The binder covers a surface of a bacterial BFN domain-containing protein where strands, loops and neighboring helices present a mix of nonpolar and polar groups. It is a helical minibinder of 64 residues.

Target sequence: MLIPVKVKQIVLDQSMSPVVLLVDQEESQVLPIWVGPFEAQAIAMALQGILTPRPMTHDLLRSLCESLGAKVERVLVQDIRDGTYYAELYLNHQGKEVVVDARPSDAIALALRTNAPLYITEKVAAYTLSIEDLMGDEQSEGMQDLFQPKPDIDKKSLH

Starting binder sequence: MPFAEIKKMSEEEIEELQKELEEIIEKYRKNEGNLSEEEKKEFLIARIELATLKKYLKLGVIDQ

In silico complex, binder last:
Amino acid sequence: MLIPVKVKQIVLDQSMSPVVLLVDQEESQVLPIWVGPFEAQAIAMALQGILTPRPMTHDLLRSLCESLGAKVERVLVQDIRDGTYYAELYLNHQGKEVVVDARPSDAIALALRTNAPLYITEKVAAYTLSIEDLMGDEQSEGMQDLFQPKPDIDKKSLH
Amino acid sequence: MPFAEIKKMSEEEIEELQKELEEIIEKYRKNEGNLSEEEKKEFLIARIELATLKKYLKLGVIDQ
């Protein structure tokens, strides 16, 4: 069973480590996935629509898929083992399905660049958190405020 | 905190991390009506971190 999700935002934890927040369609559940800083940057740039003069790694991945005639059909965060999430890219190449193992961070960065739908399995969904439980009734609006990027945060995160 | 770093921690270090997160959460809960935008973010993120840590310990320890 696959559960559709979308990338809501990237945040920094108390140790300044990047975290991708995936939400379901109703935005009632959130799945936090810790990612590396380069991959976090790639995801954040795609969310903000920031284009660079030269293709970065994940732009190059998209271009390679296009050049070889492989369409990214969907991305799945498939499993978690020992706290590590595993993802799969589902590609259509010449009418055949090709499945590629990937880190969730890279898979998400590619999904955003290709507008591919993103899913999680029921096993992975067991690690989601109820947004209502996290925030309480009066705190739901703070979640939206949290997801808005602010210029002053970048000065603190440069180190 | 990523699980790879949690795996390196002793039981005492994990308990101290959990206590630190609980203290952050309690500090902000006592001032809940008067938090700045930045404090609201820190409060929510601490709750996410603690809830995630608890799920890792519960679900990850039971599995293989």

All structures and outcomes here come from computation, with no affinity ever measured. Each design adds substitutions to the baseline, meaning the best binder so far, and is compared with it.

Design 1. What do E49->L, T52->L and K55->S do to the binder's third helix? E49 hydrogen bonds to the backbone of target Q14, T52 rests on target W34, and K55 bonds to the backbone of target A126 and T128.

Prediction: Binding becomes far less likely, and the model cannot place the binder reliably. Losing the side chains that bond to the target's backbone is a plausible cause, though no substitution is tested alone.

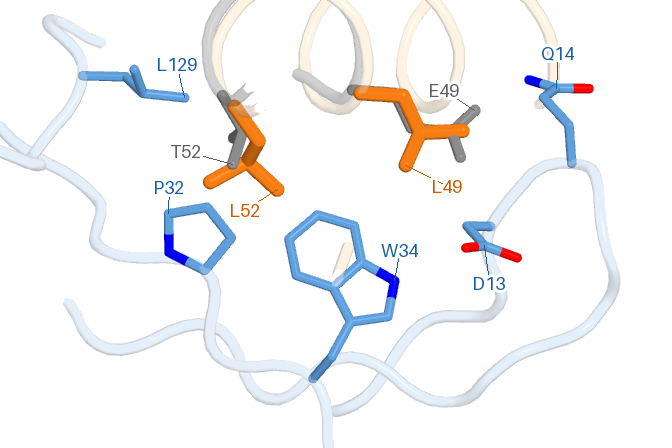
E49->L and T52->L overlaid on the earlier pose near target D13, Q14 and W34, with old side chains gray, new ones orange and target residues blue. Dashes in these pictures mark polar contacts in a single prediction; the text counts only contacts that most of the models share.

Design 2. How does the binder fare with E42->Q and R47->F? The backbone of E42 hydrogen bonds to target Q14, while R47 lies against target L134 and bonds to its backbone.

Prediction: It is less likely to bind, by the model. F47 touches target L134 and M143, and Q42 only grazes target Q14. The added nonpolar contact may not repay the lost hydrogen bonds.

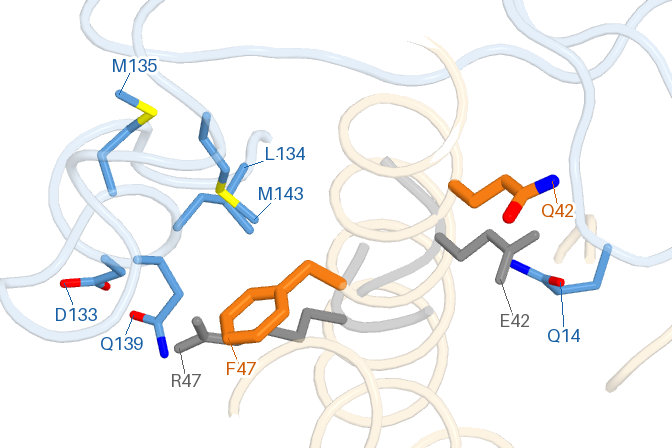
R47->F and E42->Q with target Q14, L134 and M143.

Design 3. What follows from F3->K, I45->F and K55->T? F3, in the first helix, meets target D82 and G83. I45, in the third, covers target V11 and D13, and K55 lies along target Y127 and L129.

Prediction: The model finds no dependable arrangement and rates binding far less likely. A new charge, a bulkier ring or the loss of lysine's reach could each be responsible.

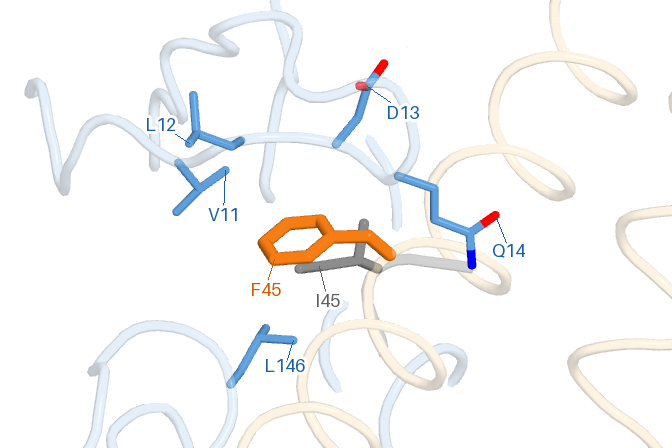
I45->F beside target V11, L12 and D13.

Design 4. What about M1->P, P2->S and F43->M? At the binder's tip, the M1 backbone bonds to target D13 and P2 touches target W34. F43, in the third helix, has no lasting target contact.

Prediction: This design is more likely to bind, by the model, and becomes the baseline. M43 reaches target M143, S2 stays on target W34, and P1 makes little contact. Binder F3 gains target I80 and Y127, and binder K7 forms a salt bridge with target D82. Either the flexible methionine or a better seated first helix could explain the gain.

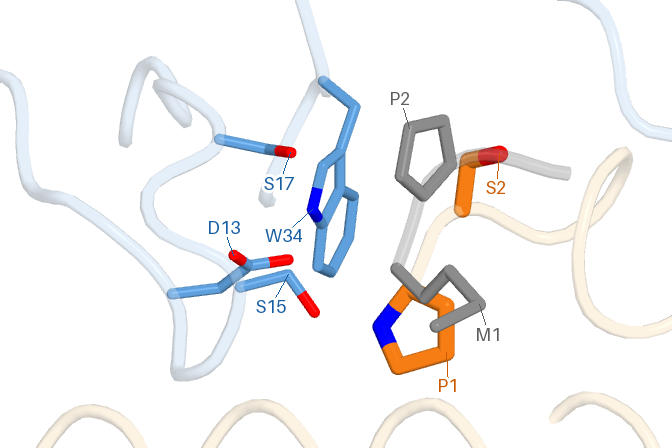
M1->P and P2->S near target D13 and W34.

Design 5. What happens with A4->S, A46->G and E49->D? A4 sits against target G83, A46 brushes target Q14, and E49 hydrogen bonds to that glutamine beside the acidic target D13.

Prediction: Modelled binding is far less likely, with no trustworthy placement. Glycine may loosen the third helix, but its effect cannot be separated from the other two.

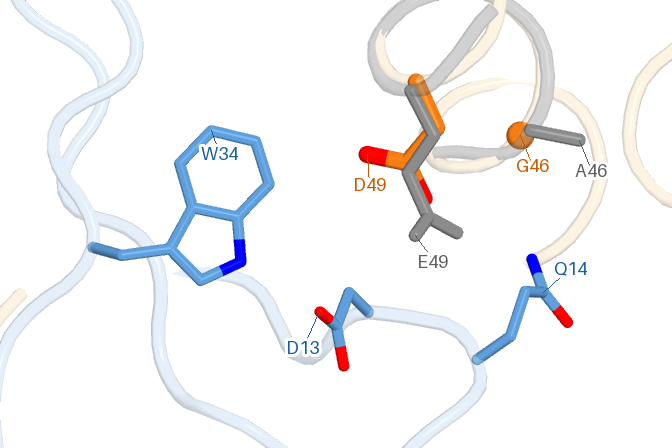
E49->D and A46->G overlaid on the earlier pose, with target D13, Q14 and W34.

Design 6. How do K7->Y and K55->V compare with the lysines? K7 pairs with target D82, and K55 bonds to the backbone of target A126 and T128.

Prediction: The model judges the design less likely to bind. Y7 replaces the salt bridge with a hydrogen bond, and V55 touches only target Y127. Valine's side chain cannot donate hydrogen bonds to backbone carbonyls, which probably contributes.

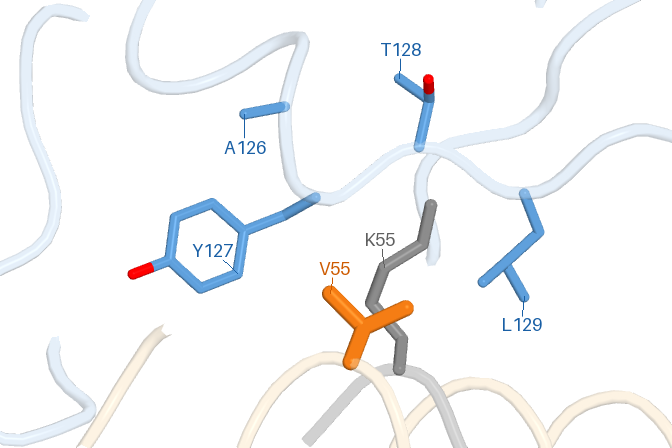
K55->V facing target A126, Y127, T128 and L129.

Design 7. What comes of A51->G and L59->H, late in the third helix? A51 contacts target L129, and L59 leans on target Y127.

Prediction: The computed likelihood of binding is about the same, so the baseline stays. G51 loses most of its contact, while H59 keeps target Y127 and bonds to the backbone of target A126. The binder shifts, and its R47 pairs with target E138. Gains and losses may cancel.

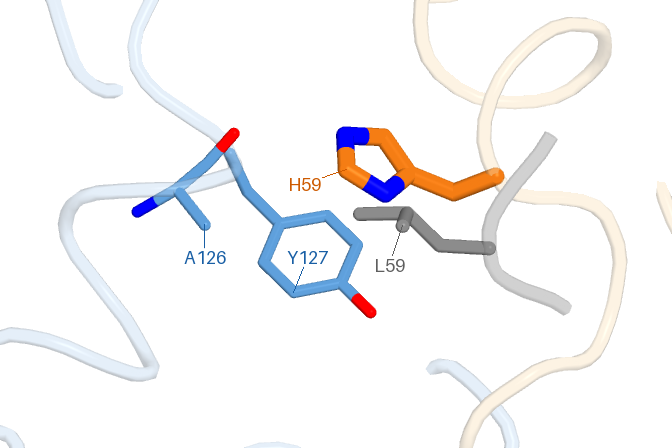
L59->H next to target A126 and Y127.

Design 8. What if L59->H comes with I45->T and D63->N? L59 touches target Y127, I45 lies across target V11, L12 and D13, and D63 has no regular partner.

Prediction: Binding is about as likely as before, by the model, and nothing is carried forward. T45 keeps target V11 and L12 and adds hydrogen bonds to the target's L12 backbone and Q14. Neither H59 nor N63 holds a contact, so a loss at 59 might offset a gain at 45.

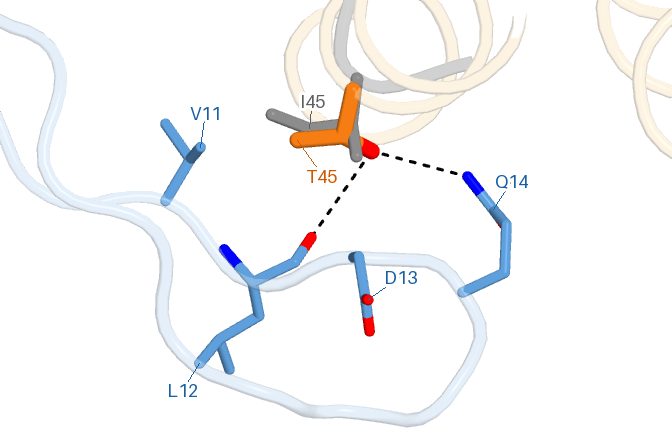
I45->T with target V11, L12, D13 and Q14.

Design 9. How does the interface respond to S2->Y, A4->H and I45->H? S2 touches target W34, A4 meets target G83, and I45 covers the target strand from V11 to D13.

Prediction: By the model, the design is far less likely to bind. Y2 keeps target W34 and H45 bonds to the target's L12 backbone, but H4 makes only glancing contact and binder F3 leaves target I80 and Y127. The larger side chains may unseat the first helix.

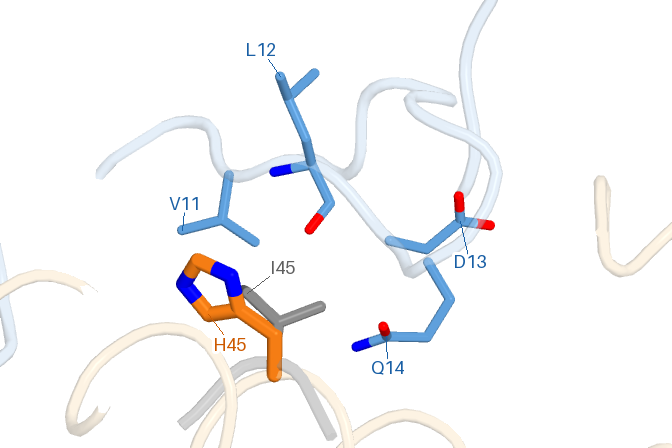
I45->H with target V11, L12, D13 and Q14.

Design 10. What is the effect of P1->I, F3->I and E32->Q? P1 skims target D13 and W34, F3 contacts target I80, G83 and Y127, and loop residue E32 grazes target E138 and S140.

Prediction: The model sees little change, and the baseline stands. I3 retains only target G83, while the I1 backbone bonds to target D13. A smaller hydrophobic residue seems tolerable at 3, at least in this company.

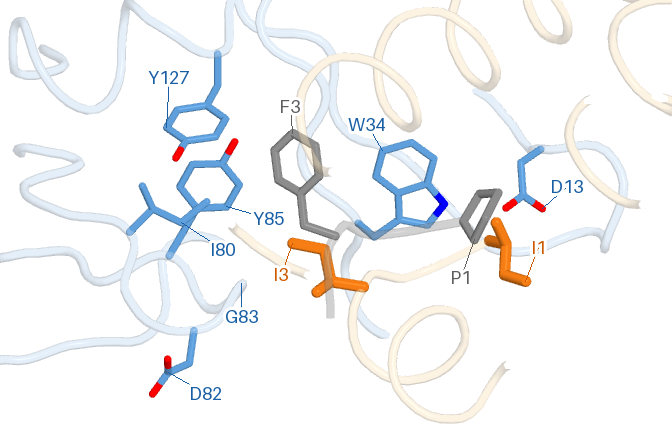
F3->I and P1->I near target D13, I80, G83 and Y127.

Design 11. Where do E32->I, L44->F and I45->T lead? E32 hardly reaches the target. In the third helix, L44 touches target L146 and F147, and I45 spans target V11 to D13.

Prediction: Binding is more likely, by the model, and all three enter the baseline. F44 keeps leucine's partners and adds target L21 and M135. T45 again bonds to target L12 and Q14, while I32 stays peripheral. The ring plausibly fills a nonpolar hollow while threonine satisfies the polar groups beside it, though their shares are unknown.

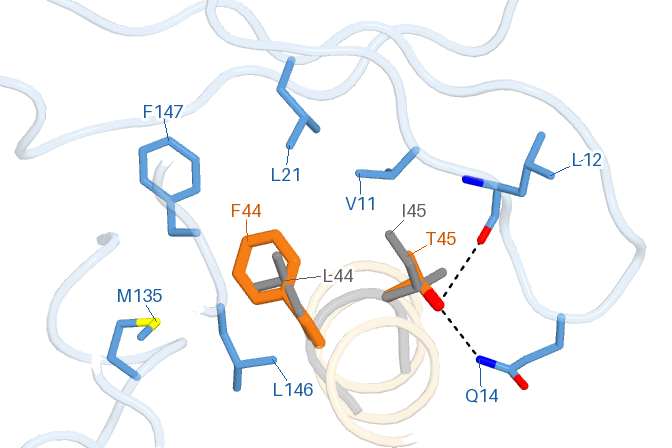
L44->F and I45->T among target L12, Q14, L21, M135, L146 and F147.

Design 12. What do A4->K, L35->F and K55->F bring? A4 shares a backbone hydrogen bond with target G83, loop residue L35 has no steady partner, and K55 bonds to the backbone of target A126 and T128.

Prediction: The design is far less likely to bind in the model, which settles on no reliable complex. Phenylalanine cannot replace lysine's hydrogen bonds, and a long side chain at 4 may crowd the target loop.

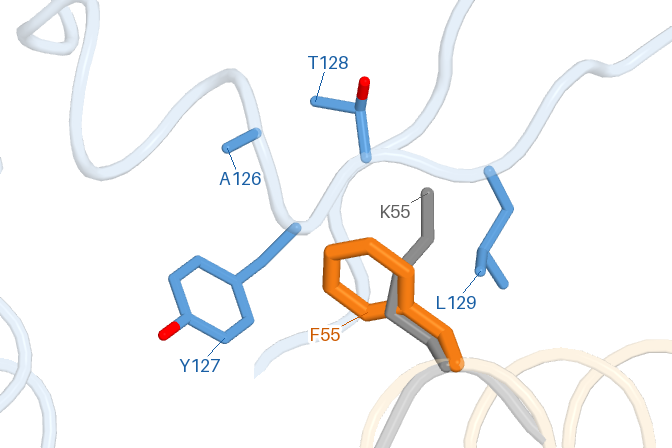
K55->F overlaid on the earlier pose, facing target A126 through L129.

Design 13. What results from K41->M and E49->D? K41, early in the third helix, brushes target L146. E49 touches target D13 and Q14 and bonds to the latter's backbone.

Prediction: The model rates this pair more likely to bind, and both are carried forward. M41 contacts target V11, and D49 keeps the backbone bond, still close to the like charge of target D13. Binder R47 gains a bond to the backbone of target M135. Added nonpolar contact or a closer fit may help. Aspartate at 49 is evidently acceptable here, suggesting that design 5 suffered from its other substitutions or its different baseline.

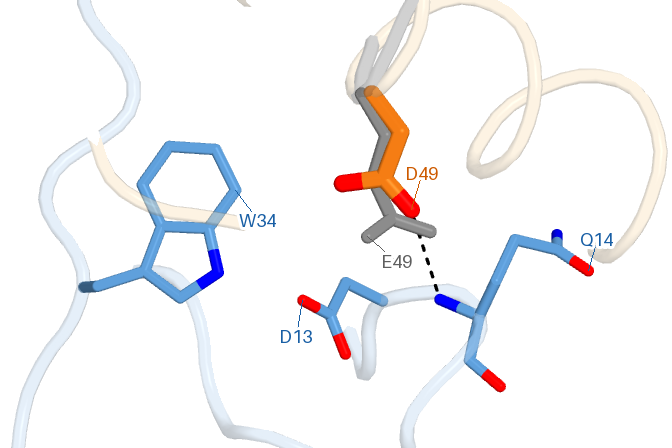
E49->D beside target D13, Q14 and W34.

Design 14. How do A4->E, T45->I and R47->M play out? A4 touches target G83, T45 bonds to target Q14, and R47 engages both the target's M135 backbone and its E138 carboxylate.

Prediction: Computed binding becomes far less likely. E4 bonds to target T84, but I45 and M47 form no hydrogen bonds where they rest on target V11 to D13 and L134, respectively. Binder F44 also loses target L21 and L134. The polar links may have helped hold the helix in place.

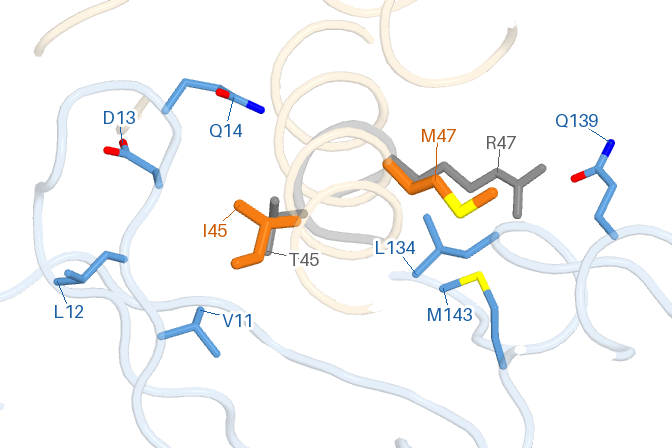
T45->I and R47->M with target V11, L12, Q14 and L134.

Design 15. What changes with I32->V, R47->I and D49->L? I32 touches target E138, R47 forms a salt bridge with it, and D49 bonds to the backbone of target Q14.

Prediction: This combination is far less likely to bind, by the model. V32 and I47 scarcely reach the target, and L49 contacts target W34 instead. Removing the like charge near target D13 apparently cannot make up for the lost polar links.

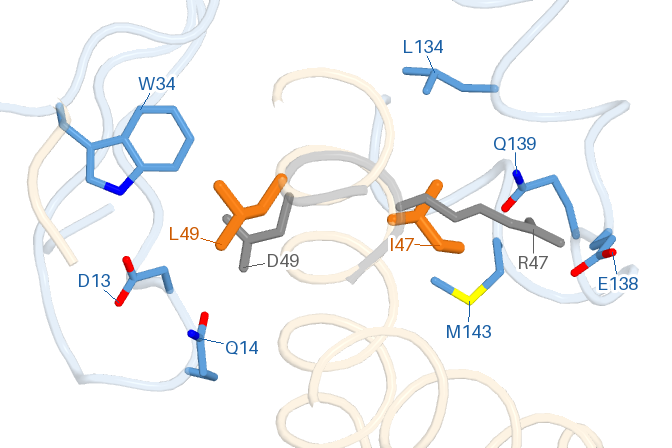
R47->I and D49->L near target D13, Q14, W34, L134 and E138.

Design 16. What do F3->S, R29->M and I32->L do? F3 contacts target I80, G83 and Y127. R29, in the second helix, forms a salt bridge with target E138, which I32 also touches.

Prediction: The model makes binding far less likely. S3 bonds to the backbone of target G83 but gives up the ring's other partners, and M29 and L32 only skim target E138. Lost hydrophobic contact, the lost salt bridge or both may be responsible.

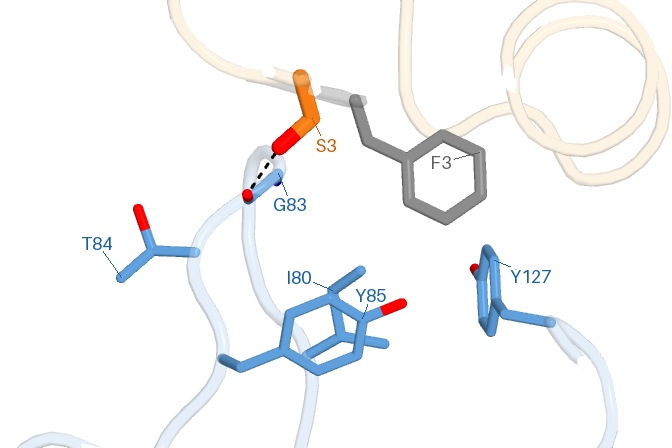
F3->S with target I80, G83 and Y127.

The best binder overall is design 13, predicted to be far more likely to bind than the start. It carries M1->P, P2->S, E32->I, K41->M, F43->M, L44->F, I45->T and E49->D.

Final binder sequence: PSFAEIKKMSEEEIEELQKELEEIIEKYRKNIGNLSEEEKMEMFTARIDLATLKKYLKLGVIDQ

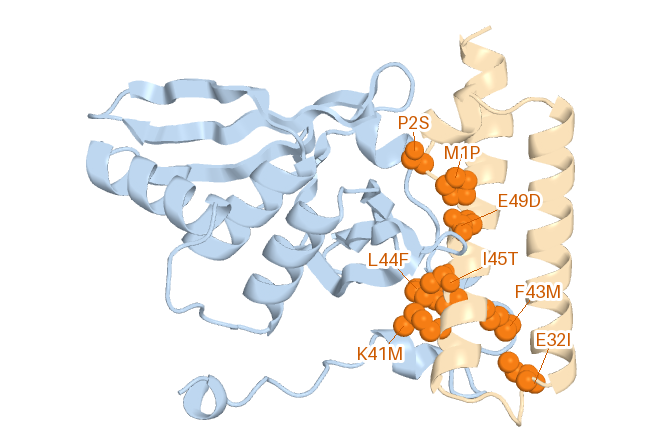
The final complex, with the target pale blue, the binder pale orange and side chains that differ from the start as orange spheres.

The predictions favor a third helix that combines hydrophobic contact with polar anchors, although every substitution was judged in a group. Binder F44 and I48 cover the target's nonpolar patch around L21 and L134, flanked by M41 and M43. Binder T45 and D49 offer short hydrogen-bonding side chains to target Q14, while R47 and K55 supply long, positive ones that reach the target's backbone at M135, A126 and T128.

Elsewhere on the binder, the predictions favor a hydrophobic residue at 3, alanine at 4, and positive charges at 7 and 29 opposite target D82 and E138. They argue against bulk at 4, polar residues at 3, rings at 45, nonpolar replacements at 47 or 49, and giving up the lysine at 55.